# Redesigning a minibinder against peroxiredoxin-6

The target was peroxiredoxin-6, an antioxidant enzyme that reduces peroxides. The site comprised a strand, its N-terminal segment, and neighbouring loops and helices.

Target sequence: MPGLLLGDEFPNFEADTTIGRIKLHDFLGSSWGILFSHPKDFTPVCTTELACACRVSDEFQKRGVKMIALSIDSVEDHRNWSKDVMAFNDATETTLPFPIIADDKRELSLSILYPATTGRNFDELLRVIDSLQLTARKKVATPVNWKPGEEVMVIPSLSEAEAAVLFPNGVTAKEVPSGKNYLRYTQP

Starting minibinder, 67 residues: MRIAELIATPQPGVEDPEATLREFGRLLRRLAREDASTDPRRLRRFRRILRFAREHGLSLAIYLRPN

This is the structural model for those sequences.
Amino acid sequence: MPGLLLGDEFPNFEADTTIGRIKLHDFLGSSWGILFSHPKDFTPVCTTELACACRVSDEFQKRGVKMIALSIDSVEDHRNWSKDVMAFNDATETTLPFPIIADDKRELSLSILYPATTGRNFDELLRVIDSLQLTARKKVATPVNWKPGEEVMVIPSLSEAEAAVLFPNGVTAKEVPSGKNYLRYTQP
Amino acid sequence: MRIAELIATPQPGVEDPEATLREFGRLLRRLAREDASTDPRRLRRFRRILRFAREHGLSLAIYLRPN
Repeated sequence: MPGLLLGDEFPNFEADTTIGRIKLHDFLGSSWGILFSHPKDFTPVCTTELACACRVSDEFQKRGVKMIALSIDSVEDHRNWSKDVMAFNDATETTLPFPIIADDKRELSLSILYPATTGRNFDELLRVIDSLQLTARKKVATPVNWKPGEEVMVIPSLSEAEAAVLFPNGVTAKEVPSGKNYLRYTQP
Repeated sequence: MRIAELIATPQPGVEDPEATLREFGRLLRRLAREDASTDPRRLRRFRRILRFAREHGLSLAIYLRPN
């Protein structure tokens, strides 16, 4: 399901945010980005989620990824709520390390809110970005249940000669009953 | 900026999360066939994705890759 629209251009729109009015592509520049929505400010699960996003923001920064959030709440609400989020983290700062888009004029969407009792797993978001950056940089794919640092699969379109050039530390093929040599692994 | 991944997570309280995700998949397939060659059309597409997500209790994470 999530494979649809992949590779499509994402629009460069203007939005009011906690750091002022921005154009999205200007904010992102040449960096990778993650745009994530939350249902509503001043709710318990959303507060824990953004607090977690804040705690892992250095990990996104190390990977060259800019973070930006979005909800229907106003800029003023976002700024006031950021104080609650940072206090939840026992932080001395009162501002988040990423902006939040205010879609309070609903120029981007309409909203129906449900209480959330299951927060997102930000370790999974980091795992996904690690896979995306690796597979964009190298001719590999990450297998099922992959964790950063584990071996990866060589994409099927590479010949043995091409793989030897690109993966000089070696490629190992897993034997299969068909005898076909398509399950090839390497350390990235 | 290009879309590298789009993750939709049903929030608690969604009556039938699997059916909701199937409906979302149908929307994405329909949008993938539409002309999105200009920023106004791409923005209209994004608005429809956001509207569906909010109306049906989906949280989104959209990963963006530089060109």

The binder's first strand hydrogen-bonded to the backbone of target G7 and D8, while its second paired with target G33 to S37. Its second helix lay against target P11, F13 and L108. All structures were predicted, and all outcomes were computed from them rather than measured.

## Trial 1

L28F+R65I changed binder L28, which contacted target L4, and R65, which lay against target W32 and A136. Applied to the starting design, the pair yielded a looser predicted binder and was dropped. No reliable complex emerged, so the cause remained unclear.

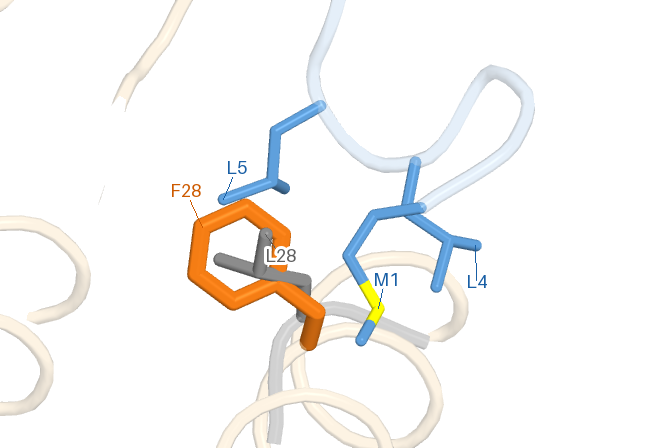
L28F beside target M1, L4 and L5, with the old side chain gray, the new one orange and target residues blue. Each close-up shows one of several predicted models, with close polar atoms joined by dashes; the discussion ignores those that don't recur across predictions.

## Trial 2

A4L+L43Y enlarged binder A4, which grazed target L6, W32 and L132, and L43, which rested on target P11 and F13. The pair appeared to impair predicted binding and was discarded. The binder could not be placed with confidence; either larger side chain may have crowded the interface.

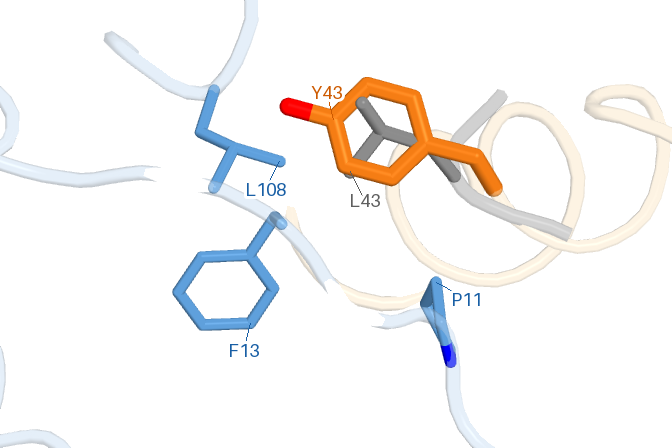
L43Y with target P11, F13 and L108.

## Trial 3

In P12H+R29L+L43W+Y63W, binder P12 had touched target T117 and T118, R29 target L4, and L43 target P11 and F13. Binder Y63 had covered target I34 and the helix from L125 to L132. Introducing the set lowered predicted affinity, so the starting design stayed. The pose was uncertain, though a second setback involving an aromatic at binder position 43 suggested limited room there.

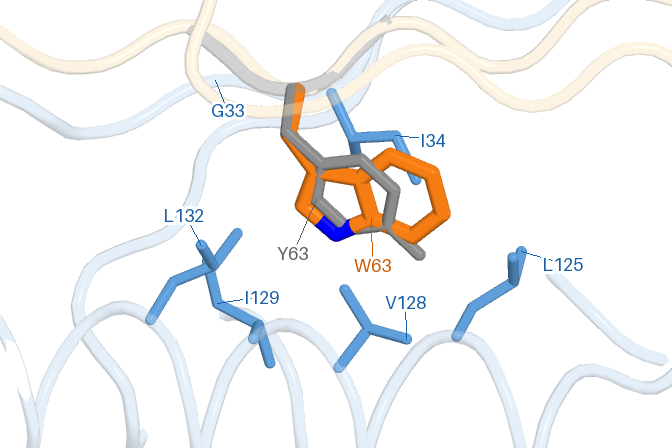
Y63W among target I34, L125, V128, I129 and L132.

## Trial 4

M1I+E5R+R54N altered binder M1, lying on target H25 and L28; E5, brushing target L6 and L132; and R54, salt-bridged to target D103. The result was a tighter predicted binder, which became the best design so far. Binder I1 kept methionine's contacts, R5 packed against target L132, and N54 gave up the salt bridge but hydrogen-bonded to target S109. Binder L64 also reached target L28. The added packing may have helped, though no mutation was isolated.

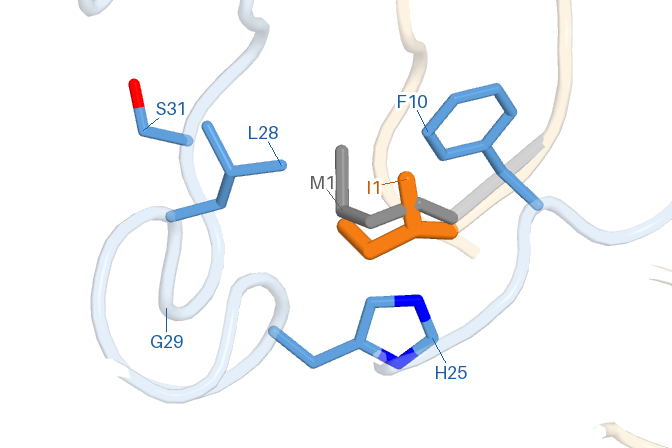
M1I near target F10, H25 and L28.

## Trial 5

Before R2E+L31I+L50V+Y63F, binder R2 formed a salt bridge with target E9, L31 skimmed target L5, L50 contacted target L70 and L108, and Y63 hydrogen-bonded to the backbone of target L125. The set appeared to weaken modelled binding and was rejected. The salt bridge and hydrogen bond disappeared, and binder V50 hardly reached the target. Binder E2 may also have been repelled by target D8 and E9.

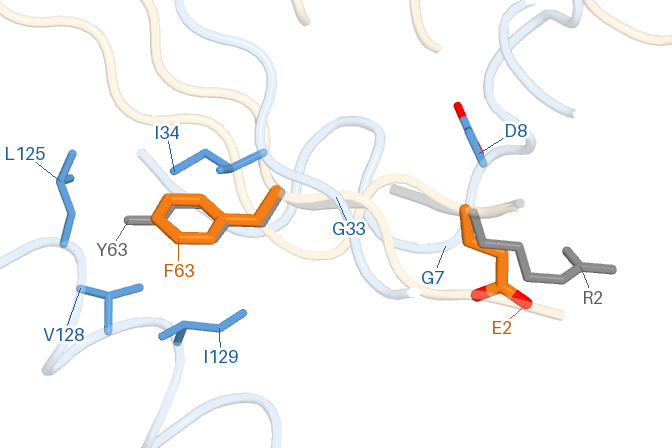
Y63F and R2E with target G7, D8, I34, L125, V128 and I129.

## Trial 6

L50A+R65W replaced binder L50, on target L70 and L108, and R65, on target W32 and A136. Introducing them reduced predicted affinity, and neither was kept. No dependable pose was found, but alanine, like valine, was plausibly too short to reach leucine's partners.

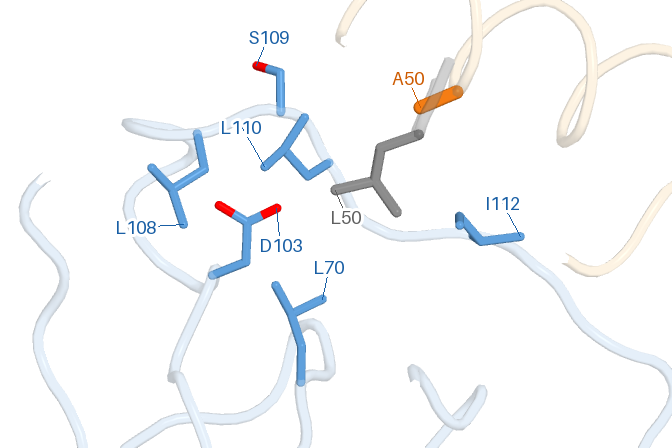
L50A facing target L70, D103, L108 and S109.

## Trial 7

R29K+L50H+G57D changed binder L50 again, along with R29, against target L4, and G57, just touching target Y114. The combination yielded a far looser predicted binder than the trial 4 design, which stood. The binder's position was unresolved. Polar histidine may have suited the target's leucines poorly, although losing a flexible loop glycine could also have mattered.

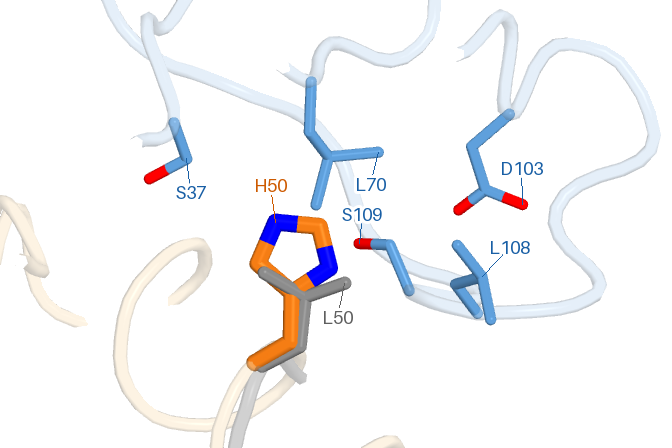
L50H with target S37, L70, D103 and L108.

## Trial 8

In I3L+S59V+Y63I+R65M, binder I3 had contacted target F10, S59 target R120, Y63 target I34 and the adjacent helix, and R65 target W32 and A136. The set appeared to improve predicted binding and became the best design so far. Binder L3 added target L5 and L6, V59 added target P39, I63 traded target L125 for W32, and M65 retained only target W32. Broader hydrophobic packing probably outweighed the losses, which included the salt bridge between binder R2 and target E9.

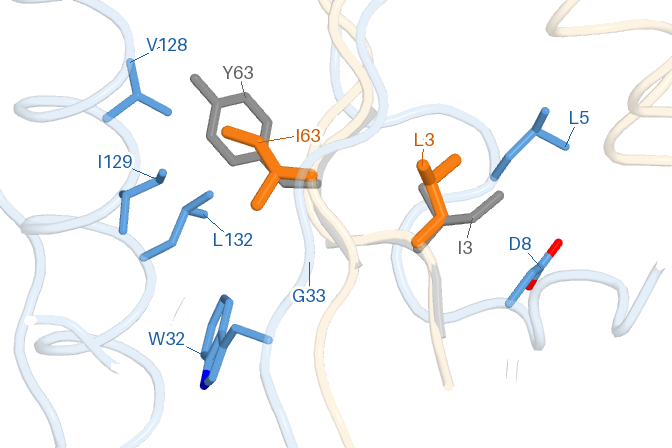
Y63I and I3L with target L5, D8, W32, V128, I129 and L132.

## Trial 9

P12A+R29E+F46L+M65R replaced binder P12, on target T117 and T118; R29, on target L4; F46, on target F10, P11, F13 and L35; and M65, on target W32. Introducing them left predicted affinity about the same, and they were not adopted. Binder A12 gained a backbone hydrogen bond to target T117, while E29 lost steady contact and L46 lost target L35. Gains and losses may have cancelled.

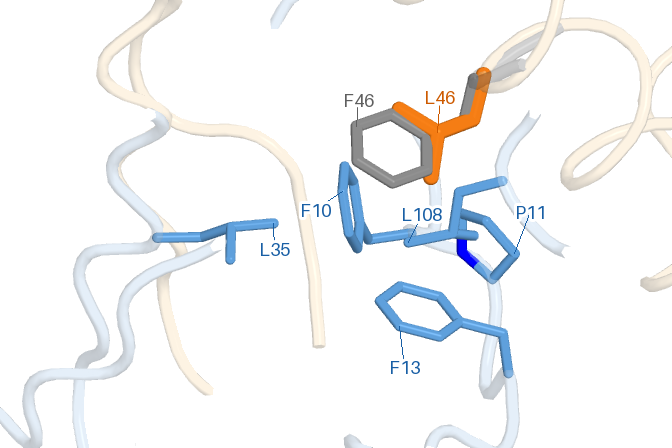
L46, from F46L, beside target F10, P11, F13 and L35.

## Trial 10

P12M+D39N changed binder P12 again, along with D39, which touched target P11 and hydrogen-bonded to the backbone of target N12. The pair yielded a tighter predicted binder and was carried forward. Binder N39 kept that bond, while M12 contacted target P115 and made a backbone hydrogen bond to target T117. Replacing proline frees a backbone NH, which may have helped, although alanine had bonded similarly without a net gain.

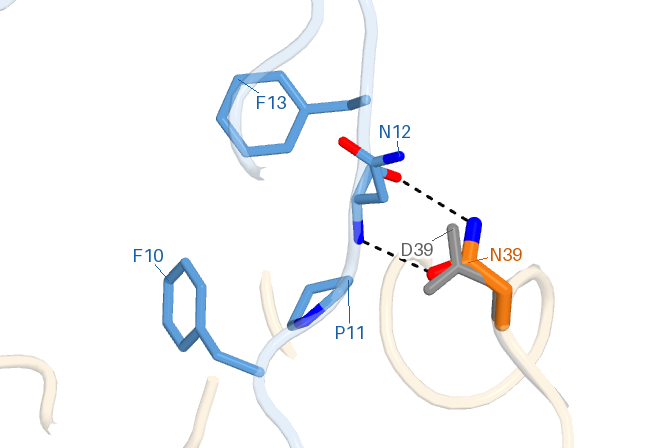
D39N with target F10, P11, N12 and F13.

## Trial 11

Before L6Y+Q11F+F46A+P66L, binder L6 grazed target L6, Q11 hydrogen-bonded to the backbone of target T117 and T118, F46 sat on target F10, P11 and F13, and P66 on target S30 to W32. The set appeared to impair predicted binding severely and was dropped. No trustworthy complex remained. Phenylalanine cannot make glutamine's side-chain hydrogen bonds, and alanine, unlike leucine, probably left a cavity at binder position 46.

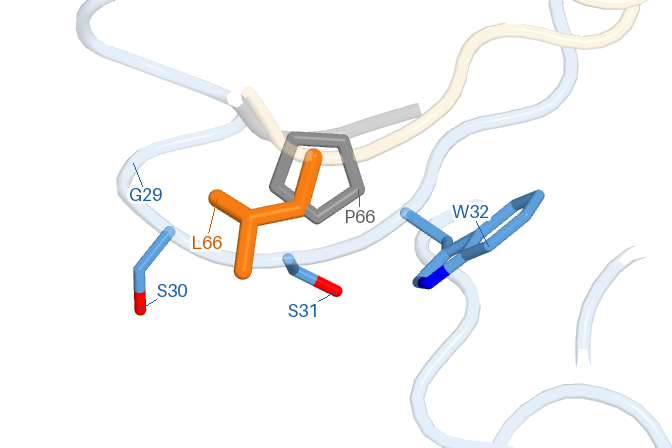
P66L beside target S30, S31 and W32.

## Trial 12

R5Q+V59I+M65W altered binder R5, against target V128 and L132; V59, against target P39 and R120; and M65, against target W32. Introducing them lowered predicted affinity, so the trial 10 design stayed. Binder I59 added target A116 and W65 still met target W32, but Q5 only skimmed the helix. Losing the packing of arginine's long chain was one plausible cause.

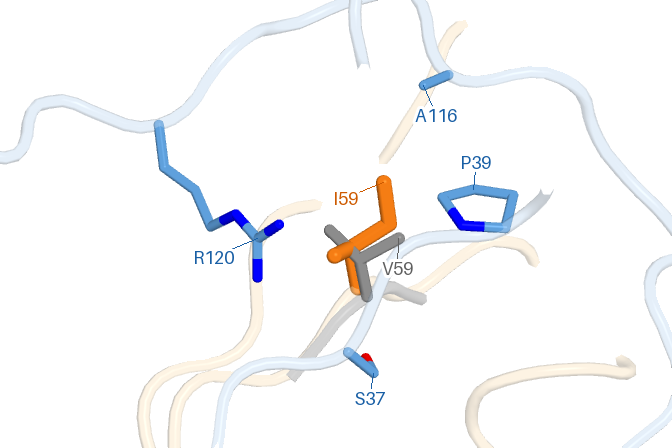
V59I with target S37, P39, A116 and R120.

## Trial 13

L6I+M12E replaced binder L6, in marginal contact with target L6, and M12, lying on target P115 and T117. The pair yielded a tighter predicted binder, now the best design so far. Binder E12 kept the backbone bond to target T117 but lost target P115, I6 made no lasting contact, and I7 gained target V128. These small shifts did not clearly explain the improvement.

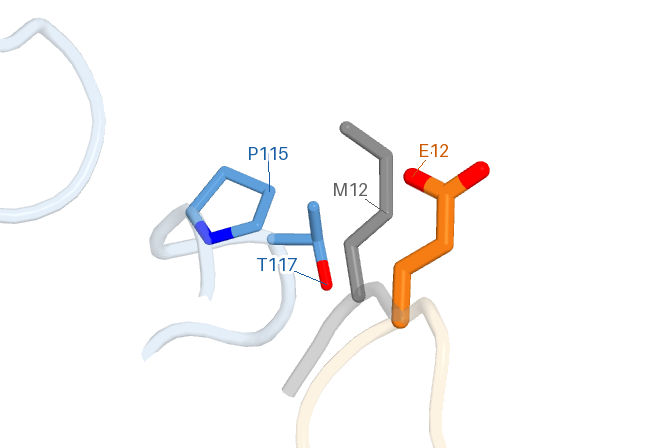
M12E next to target P115 and T117.

## Trial 14

In E55M+A61G+I63E, binder E55 had touched target L113, A61 had grazed the target strand, and I63 had covered target W32, I34, V128, I129 and L132. The set appeared to weaken modelled binding greatly and was discarded. Without a reliable pose, the likely explanations were a charge buried in that hydrophobic patch, or glycine destabilizing the binder's strand.

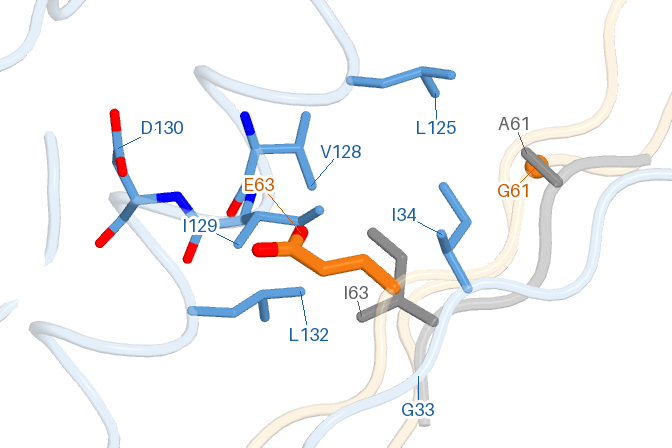
I63E and A61G laid onto the earlier design's pose, near target I34, L125, V128, I129 and L132.

## Trial 15

V59S+M65R restored the starting residues at binder V59, on target P39 and R120, and M65, on target W32. Introducing the pair reduced predicted affinity, and it was not kept. Binder S59 hydrogen-bonded to target Y114 but lost target P39, while R65 still touched target W32. Since M65R had been part of a neutral set, losing valine's packing seemed the likelier cause.

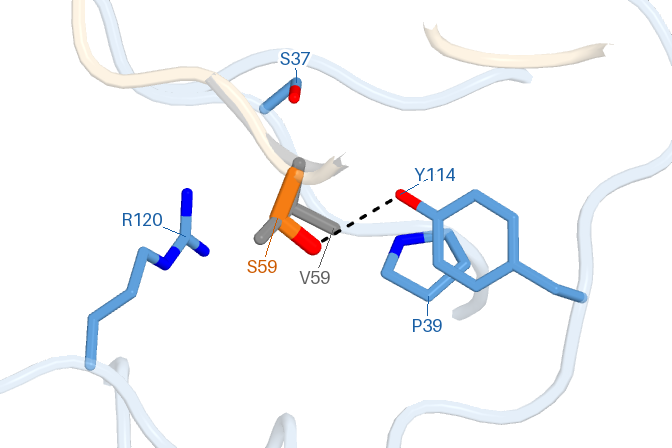
V59S with target S37, P39, Y114 and R120.

## Trial 16

L3A+R33Y+R42F+M65Y changed binder L3, on target L5, L6 and F10; R33, with no steady partner; R42, salt-bridged to target E9; and M65, on target W32. The combination yielded a much looser predicted binder and was rejected. No convincing arrangement emerged, perhaps because both a hydrophobic anchor and a charge pair had been removed.

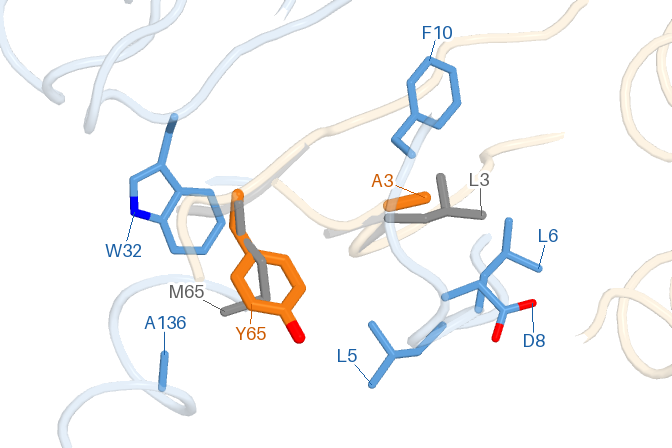
L3A and M65Y with target L5, L6, F10 and W32.

## Trial 17

Before R42K+R51N+I62L+M65E, binder R42 paired with target E9, R51 had no stable contact, I62 lay on target F10 and L35, and M65 on target W32. The set appeared to have essentially no effect on predicted binding and was not adopted. Binder K42 formed a salt bridge with target D8 instead, N51 hydrogen-bonded along target S109 to S111, and L62 and E65 kept their predecessors' partners. Packing lost elsewhere, including on target V128 and T118, may have offset the new bonds.

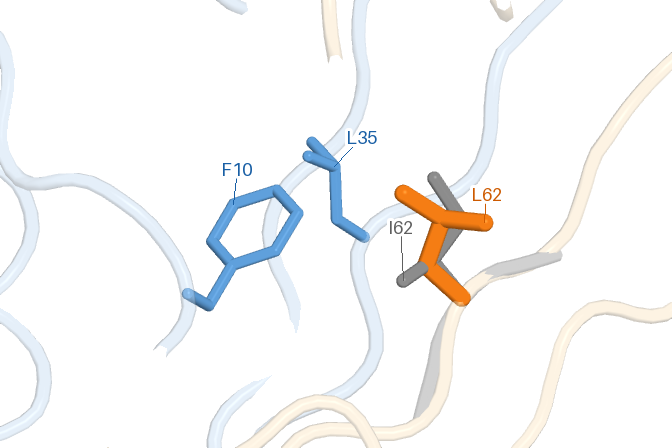
I62L against target F10 and L35.

## What the target wants

The best design overall came from trial 13, combining the mutations of trials 4, 8, 10 and 13. It had a confidently modelled interface and far better predicted binding than the start.

Final sequence: IRLARIIATPQEGVEDPEATLREFGRLLRRLAREDASTNPRRLRRFRRILRFANEHGLVLAIILMPN

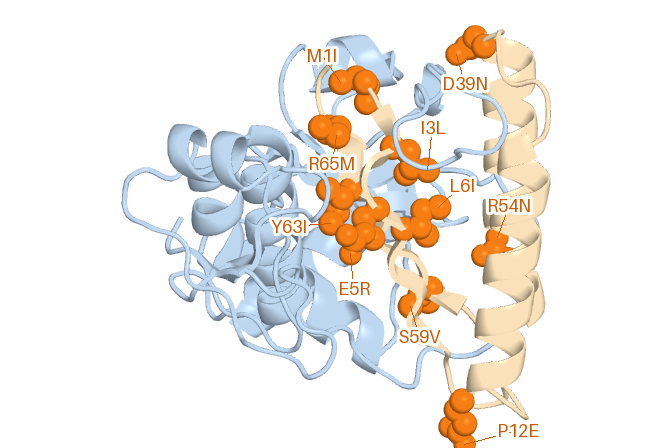
The whole final complex, with the target pale blue, the binder pale orange and side chains differing from the start as orange spheres.

Because mutations always came in groups, preferences at single positions remain inferences. The predictions favored backbone pairing through binder positions 1, 3, 60, 62 and 64, supported by hydrophobic side chains. Binder L3, L43, F46 and I62 covered the region around target F10 and F13, with leucine apparently tolerated at 46 and 62. Binder L50 met target L108, V59 met target P39, and I63 filled the patch between the target's strand and helix.

Around this core, the predictions favored a positive residue at binder position 42 for target D8 or E9, a long side chain at 5 for target L132, and Q11 with a backbone hydrogen bond from position 12 for the loop at target T117. Binder position 65 appeared to accept varied flexible side chains. The predictions argued against aromatics at binder positions 43 and 65, alanine at 3 or 46, shorter or polar residues at 50, and a charge at 63.